The target was a DUF6878 domain-containing protein from Alphaproteobacteria.

Target sequence: MTNPSDSSATDSCQSDWEAKRAAQEQLHAELQPLNKAALFDALAVARVTHVVVSFDGYGDSGQIENVEVKAGETVVVMPEAMIEVAEAVWDQPAPNRTTISVADEIDRLVYDLLTDTHCGWENNDGAYGDFTFDVAERTITLDYNERYTASENYTHTF

Starting antibody Fv, numbered sequentially along each chain: VH: EVQLVQSGAEVKKPGESLKISCKGSGYSIRRIWVGWVRQMPGKGLEWMGIINLGDSNTRYSPSFQGQVTISADKSISTAYLQWSSLKASDTAMYYCARFIFSFATGRYLDYWGQGTLVTVSS VL: QSVLTQPPSVSGAPGQRVTISCTGSSSNIGAGRSVHWYQQLPGTAPKLLIYGNNRRPSGVPDRFSGSKSGTSASLAITGLQSEDEADYYCQSSDVSTRRLVFGGGTKLTVL

Folding the sequences together gives this model.
């Protein structure tokens, strides 16, 4: 917490930044369903029914341990299809539009969903879990587990 | 287009303080981690630590814990590396880079600043 | 001592293929952690060359390739060119120390 005496120029600069952040967060919230729809459409065209992304965010060393793609009961390779997506960036009001692979969008979307629901998931003891993409239902389900360190206190009086 | 622009070279004496900067632009509002890497003259790359520009959440490599301060000013998208009392052994090139947490591809540094040469001599 | 071991130098003639090894342990590459490679041209900042074991960023030619097996990784450069003369660093993450780890670097000389 800054001292009140330091606040006048800082408050104006912070208010401008907060307004820009709020606008970019709103843009992000508007873009995400569209990017999700583009992803699910591409997966459906590729006849994919499910994608399961298993992750472990343990400290700096976390990494997705497994991505499984299924067409019905059959495990298949990740489609190579490309999709157009858009994302909010800091220094401009307009979104940055790019063409990326289905694999890259899955990675980006999983990261964004974790950040949106469990800020700090990559800190300290980390987290682990699964994302399940159900193409027919057009849903993404997160099963999230958090690690933590605990201590126990003992008091004795004689 | 992601860019990281670092402050200029510094020549200092032992015991002096220093704060160098790394201003980022063009990256996603969700991918806002900046890492610091030291390269001593003629040596390899050494991981120093990372900071989230949004919430200033900071983690240090053990060899650098207590040796430097990593901080940020989110309103200008700038990360800082700071010494309270420089030593001659702090003479090195210091790089900032965008730190990526990727589920598919791991943890790495995708865009690098140009480097800030810090020279500490009597 | 770097956690990942690279040869200090390698050399090749123009047009040849060279490889640069990166040997880790069961707590990093052997634990399934990805390997990334950086190119540092003389007097410049490092640049990401390979990420996620074998993926190339936009603008990196396909004569650069990466692979990983067991506790080791390899960077291959085919069609060697004089501008490939640089230092190359591998990087992974280590589950036991919970930090990024770099290789010691390899100086590539083009003869």
């Amino acid at each position: 917490m800054t001292n009140p005496s330091d606040s006048s120029a800082t408050d104006s600069c912070q208010s401008d930044w907060e307004a820009k952040r709020a606008a970019q967060e709103q843009l992000h919230a508007e873009l995400q369903p569209l990017n999700k729809a583009a992803l699910f459409d591409a997966l459906a065209v590729a006849r994919v029914t499910h994608v399961v992304v298993s992750f472990d965010g343990y400290g700096d060393s976390g990494q997705i341990e497994n991505v499984e793609v299924k067409a019905g009961e059959t495990v298949v390779v990740m489609p190579e299809a490309m999709i157009e997506v858009a994302e909010a960036v800091w220094d401009q009001p307009a979104p940055n539009r790019t063409t990326i692979s289905v694999a890259d969008e899955i990675d980006r979307l999983v990261y964004d969903l974790l950040t949106d629901t469990h800020c700090g998931w990559e800190n300290n003891d980390g987290a682990y879990g699964d994302f399940t993409f159900d193409v027919a239902e057009r849903t993404i389900t997160l099963d999230y587990n958090e690690r933590y360190t605990a201590s126990e206190n003992y008091t004795h009086t004689f | 287009e992601v860019q990281l622009v670092q402050s200029g070279a510094e020549v200092k004496k032992p015991g002096e303080s220093l704060k160098i900067s790394c201003k980022g632009s063009g990256y996603s509002i969700r991918r806002i981690w900046v890492g610091w890497v030291r390269q001593m003259p003629g040596k390899g790359l050494e991981w120093m630590g990372i900071i989230n520009l949004g919430d200033s959440n900071t983690r240090y490599s053990p060899s650098f814990q207590g040796q430097v301060t990593i901080s940020a000013d989110k309103s200008i998208s700038t990360a800082y590396l700071q010494w309270s009392s420089l030593k001659a052994s702090d003479t090195a090139m210091y790089y900032c880079a965008r730190f990526i947490f990727s589920f598919a591809t791991g943890r790495y540094l995708d865009y690098w600043g140009q480097g800030t040469l810090v020279t500490v001599s009597s | 001592q770097s956690v990942l071991t690279q040869p200090p130098s390698v050399s090749g003639a123009p047009g040849q293929r060279v490889t640069i090894s990166c040997t880790g342990s069961s707590s990093n590459i052997g634990a399934g952690r990805s390997v990334h490679w950086y190119q540092q041209l003389p007097g410049t900042a490092p640049k990401l060359l390979i990420y996620g074991n074998n993926r190339r960023p936009s603008g990196v030619p396909d004569r650069f390739s990466g692979s990983k097996s067991g506790t080791s990784a390899s960077l291959a450069i085919t069609g060697l060119q004089s501008e490939d003369e640089a230092d190359y660093y591998c990087q992974s993450s280590d589950v036991s120390t919970r930090r990024l780890v770099f290789g010691g670097g390899t100086k590539l000389t083009v003869l």

All structures and effects on binding described here were computational predictions, and none was measured.

## VH Ile29Leu

With VH Ile29Leu, in CDR-H1, interaction with the target was predicted to be unaffected. Isoleucine had nestled against target Gln24, Glu25, His28, Ala88, Val89 and Trp90. Leucine kept all but Val89 and preserved the main-chain hydrogen bond with Ala88, suggesting that either aliphatic shape suited the site. The starting design remained the parent, the best design so far and the basis of the next mutant.

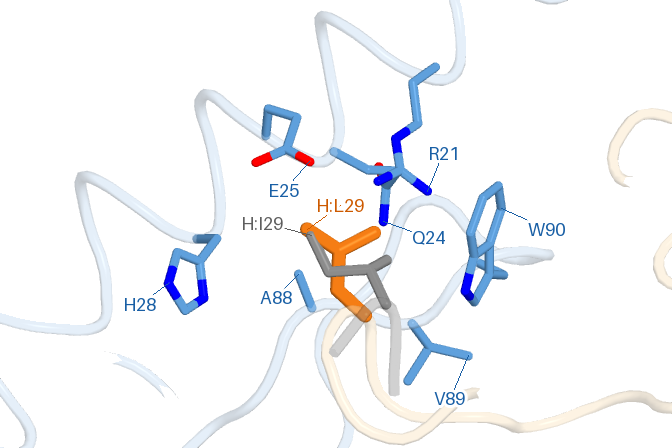
VH Ile29Leu, with the old side chain gray, the new one orange and target residues, including Gln24, His28, Ala88 and Trp90, blue. Each close-up shows one of several predicted models, with close polar atoms joined by dashes; the discussion ignores those that don't recur across predictions.

## VL Arg98Phe

VL Arg98Phe, in CDR-L3, yielded a binder computed to be equivalent to the parent. Arginine had rested on target Tyr58 and formed a salt bridge with Asp125, whereas phenylalanine found no lasting partner and the binding pose shifted. The lost contacts apparently contributed little, and the parent was kept.

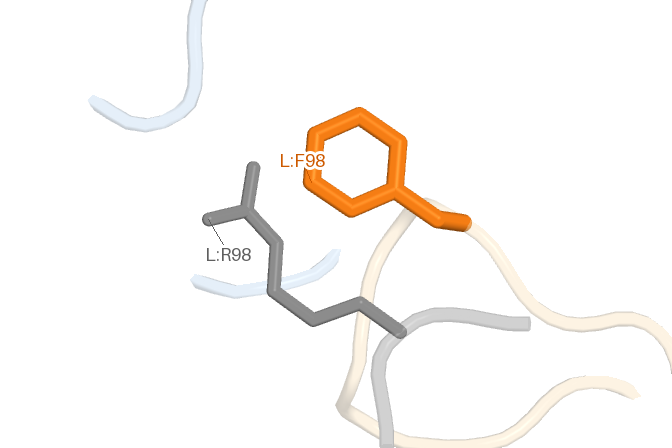
VL Arg98Phe, with the old binder superimposed on the new pose and no target residue near enough to be drawn.

## VH Phe103Ser

Under VH Phe103Ser, in CDR-H3, the predicted affinity moved downward. Phenylalanine had lain among target Phe55, Ile64, Val110, Tyr111, Leu114 and Trp121. Of these, serine reached only Phe55, and the main-chain hydrogen bond with Ile64 disappeared. A small polar side chain probably left this hydrophobic pocket unfilled, and the replacement was discarded.

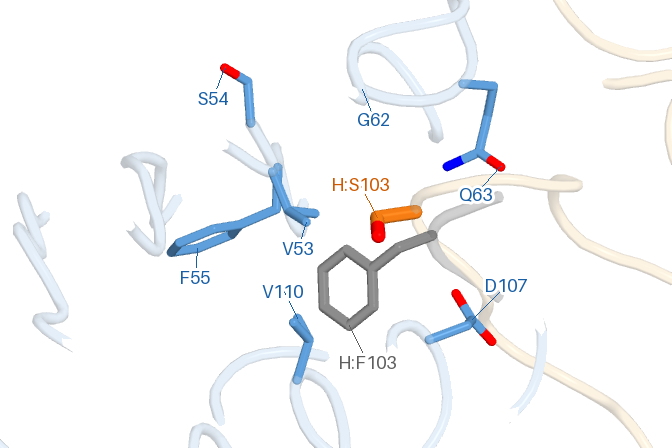
VH Phe103Ser, shown with target residues including Phe55, Asp107 and Val110.

## VH Asp55Trp

Compared with the parent, the CDR-H2 mutant VH Asp55Trp was modelled as equivalent. Aspartate had only grazed target Cys119, while tryptophan leaned on both Thr115 and Cys119. Losses elsewhere, including the contact of VH Ile32 with target Trp90, may have offset the added packing. Aspartate was retained.

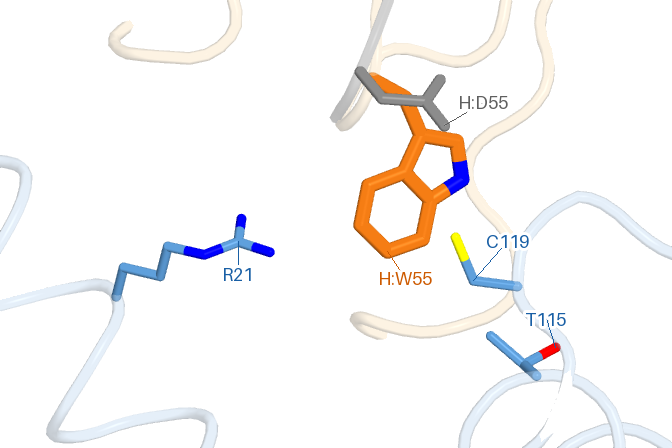
VH Asp55Trp, shown with target Arg21, Thr115 and Cys119.

## VH Thr105Phe

Assessed against the target, VH Thr105Phe in CDR-H3 gave a predicted gain in affinity. Threonine had made no persistent contact, but phenylalanine lay against Ala103, Asp104 and Asp107 on a target helix. The larger ring presumably covered the alanine and the carbon atoms of the aspartates, a surface that threonine had left open. Target Asp104 also exchanged its salt bridge with VL Arg55 for a hydrogen bond with VL Tyr51. This mutant became the parent.

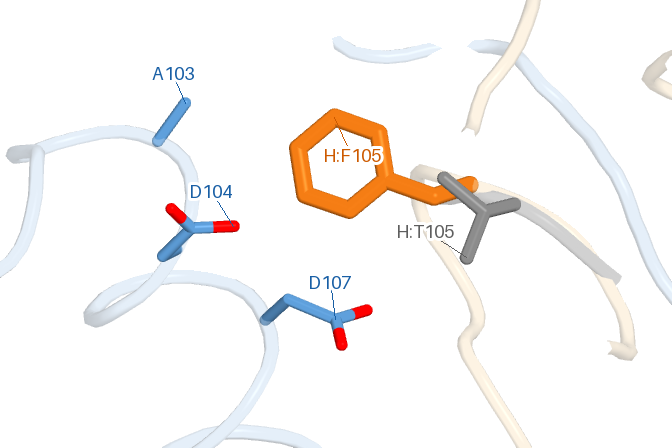
VH Thr105Phe, shown with target Ala103, Asp104 and Asp107.

## VH Arg59Asn

With VH Arg59Asn, in CDR-H2, binding was expected to be unaffected. In the new parent, arginine had formed a salt bridge with target Asp60 and hydrogen bonds to Asn123 and the Glu122 backbone. The shorter asparagine merely brushed Asp60. Such polar contacts may have gained little over interactions with water, which would explain their dispensability. The replacement was not carried forward.

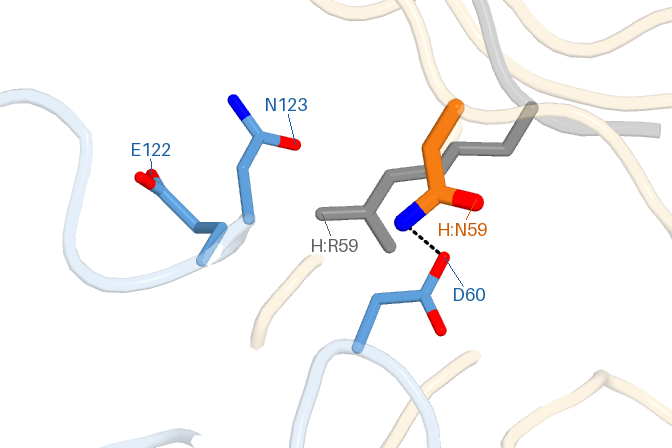
VH Arg59Asn, shown with target Asp60, Glu122 and Asn123.

## VH Arg31Asp

Under VH Arg31Asp, in CDR-H1, the computed affinity fell. Arginine had lain against target Arg108 and Tyr111, whereas aspartate made no stable contact, and VH Phe105 lost its packing with target Asp104 and Asp107. In the starting design, this arginine had also formed a salt bridge with target Asp107, so reversing its charge near an acidic surface was plausibly unfavourable. The parent was kept.

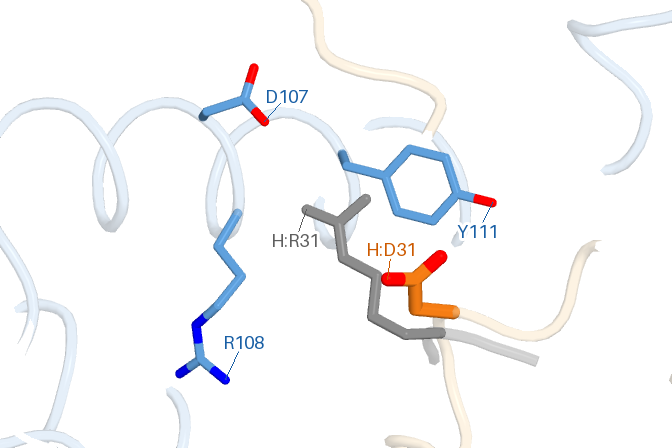
VH Arg31Asp, shown with target Asp107, Arg108 and Tyr111.

## VL Arg98Phe with VH Phe105

Applied to the parent carrying VH Phe105, VL Arg98Phe again yielded a binder of equivalent predicted strength. Here arginine had both packed against and hydrogen-bonded to target Tyr58, while phenylalanine only skimmed Asp125. The position thus seemed to matter little in either background, and arginine stayed.

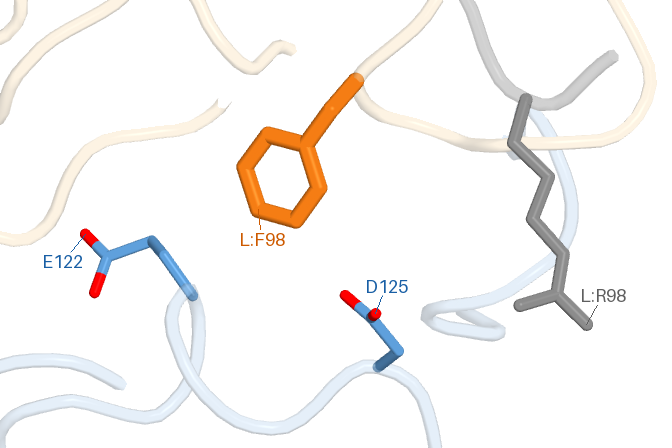
VL Arg98Phe, with the old binder superimposed on the new pose, shown with target Glu122 and Asp125.

## VH Arg31Tyr

Relative to the parent, VH Arg31Tyr was predicted to bind more weakly. Tyrosine preserved the packing against target Arg108 and Tyr111, so local contacts did not explain the decline, although VH Ile32 parted from target Trp90 and VH Phe105 from target Asp107. Tyrosine and aspartate both removed a positive charge near the acidic helix, which offered a plausible common cause. The mutant was set aside.

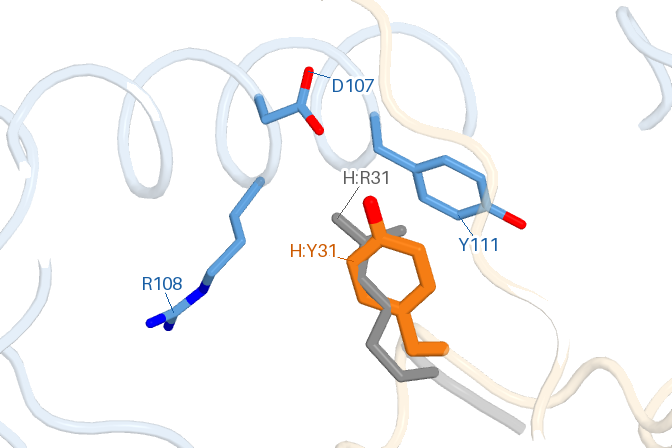
VH Arg31Tyr, shown with target Asp107, Arg108 and Tyr111.

## VL Arg33Tyr

The CDR-L1 mutant VL Arg33Tyr showed no change in modelled affinity. Tyrosine lay against target Gly62 and Gln63, as arginine had, but lacked its hydrogen bonds to the backbone of Ser61 and Gln63. Covering this loop may have been sufficient, or a new contact between VH Ile50 and target Asp60 may have compensated. The parent was unchanged.

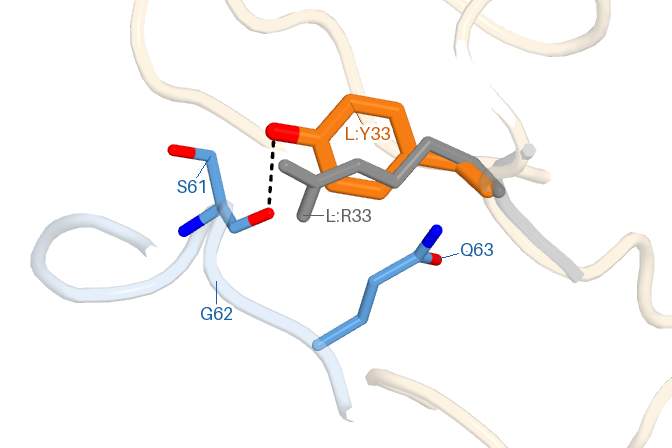
VL Arg33Tyr, shown with target Ser61, Gly62 and Gln63.

## VH Arg59Ile

With VH Arg59Ile, the predicted interaction was neither favoured nor disfavoured. Isoleucine gave up arginine's polar bonds to target Asp60, Glu122 and Asn123 and scarcely reached Asn123, while VL Arg98 regained its salt bridge with target Asp125. Together with the asparagine mutant, this suggested that VH position 59 tolerated both polar and aliphatic side chains. The replacement was not adopted.

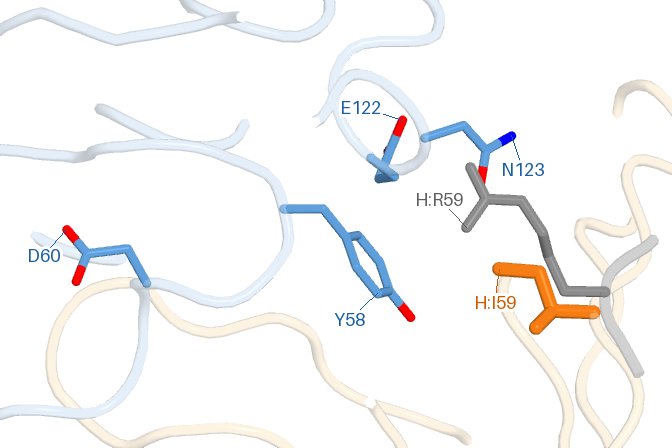
VH Arg59Ile, shown with target Tyr58, Asp60, Glu122 and Asn123.

## VL Arg98Lys

VL Arg98Lys produced a binder expected to match the parent. Lysine conserved the charge but lost the packing and hydrogen bond with target Tyr58, making only glancing contact with Asp60 and Ser61. As with phenylalanine, engaging target Tyr58 appeared unnecessary. The parent was retained.

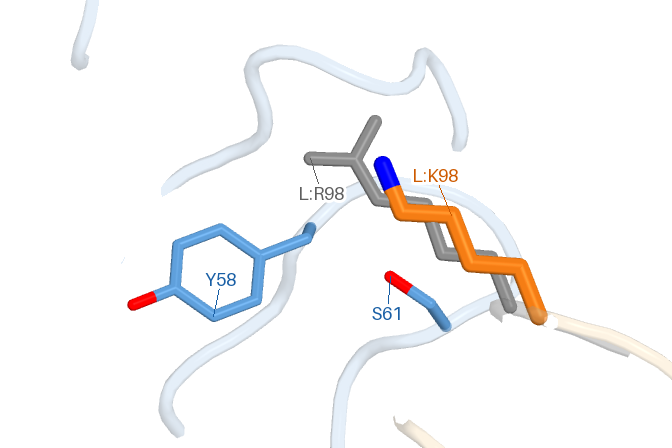
VL Arg98Lys, shown with target Tyr58 and Ser61.

## VH Ala104Leu

Under VH Ala104Leu, in CDR-H3, the predicted affinity moved upward. Alanine had contacted only target Asp107. Leucine kept that contact, including the hydrogen bond from its own backbone, and extended to target Val53 and Val67 on the strands and Ala103 and Ile106 on the helix. It probably filled a hydrophobic recess too deep for a methyl group. The salt bridge between VL Arg55 and target Asp104 also returned, and this mutant became the parent.

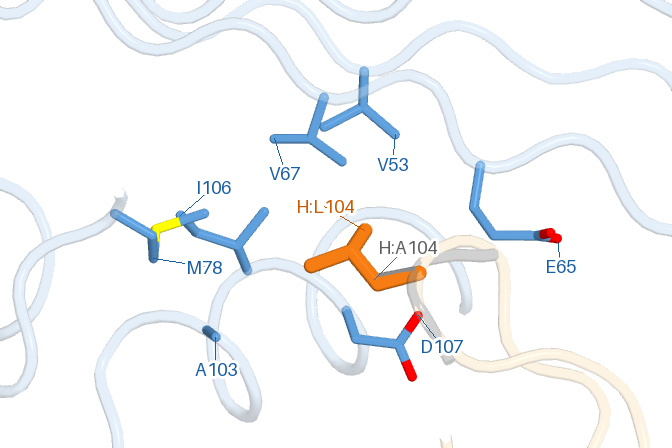
VH Ala104Leu, shown with target residues including Val53, Val67, Ala103, Ile106 and Asp107.

## VH Phe105Thr

Against the parent carrying VH Leu104, the reversion VH Phe105Thr was computed to be weaker. Threonine sustained none of the ring's packing with target Ala103, Asp104 and Asp107, and VH Trp47, Phe99 and Phe101 lost contact with target Asp60. The neighbouring leucine therefore did not seem to make the ring redundant, and phenylalanine was kept.

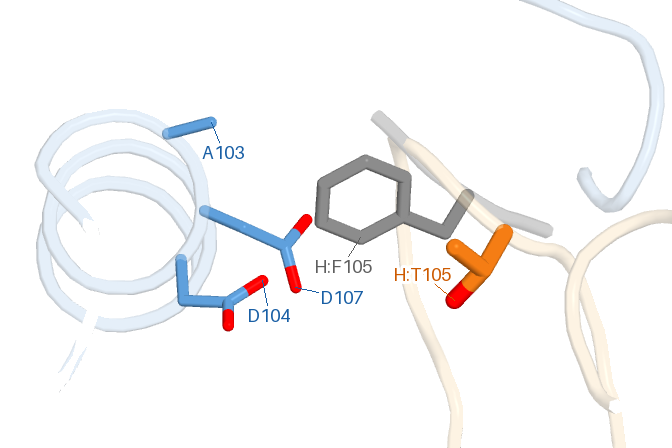
VH Phe105Thr, shown with target Ala103, Asp104 and Asp107.

## The resulting design and the target's preferences

The best design combined VH Ala104Leu and VH Thr105Phe. It was predicted to bind far better than the starting design, although its interface was modelled with only moderate confidence.

Final sequence: VH: EVQLVQSGAEVKKPGESLKISCKGSGYSIRRIWVGWVRQMPGKGLEWMGIINLGDSNTRYSPSFQGQVTISADKSISTAYLQWSSLKASDTAMYYCARFIFSFLFGRYLDYWGQGTLVTVSS VL: QSVLTQPPSVSGAPGQRVTISCTGSSSNIGAGRSVHWYQQLPGTAPKLLIYGNNRRPSGVPDRFSGSKSGTSASLAITGLQSEDEADYYCQSSDVSTRRLVFGGGTKLTVL

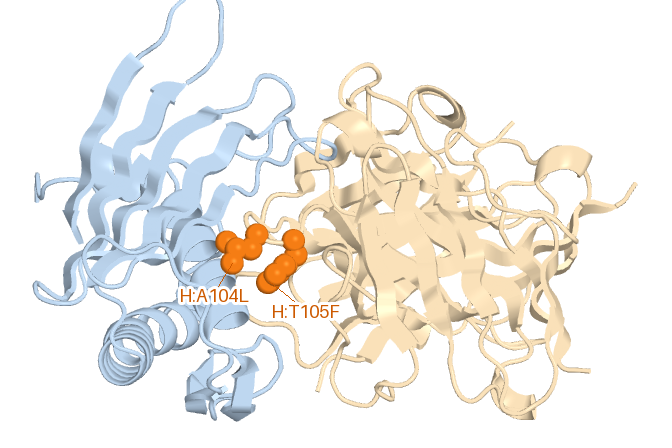
The final complex, with the target pale blue, the binder pale orange and the side chains introduced by VH Ala104Leu and Thr105Phe as orange spheres.

The predictions chiefly favoured a run of large hydrophobic side chains in CDR-H3. At VH position 103, an aromatic ring suited the pocket lined by target Phe55, Val110, Tyr111, Leu114 and Trp121. Leucine at VH position 104 reached target Val53, Val67 and Ile106, and phenylalanine at VH position 105 covered the adjacent helix surface. Beside this packing, target Asp107 accepted hydrogen bonds from CDR-H3 and formed a salt bridge with VH Arg31, where arginine was preferred to both alternatives tried.

Elsewhere the predictions were more permissive. Isoleucine and leucine served equally at VH position 29, against target His28 and Trp90, and the replacements at VH positions 55 and 59 and VL positions 33 and 98 made little difference, even when salt bridges or hydrogen bonds were lost. The features to avoid, on this computed evidence, were small side chains at VH positions 103 to 105 and an acidic or uncharged aromatic residue in place of VH Arg31.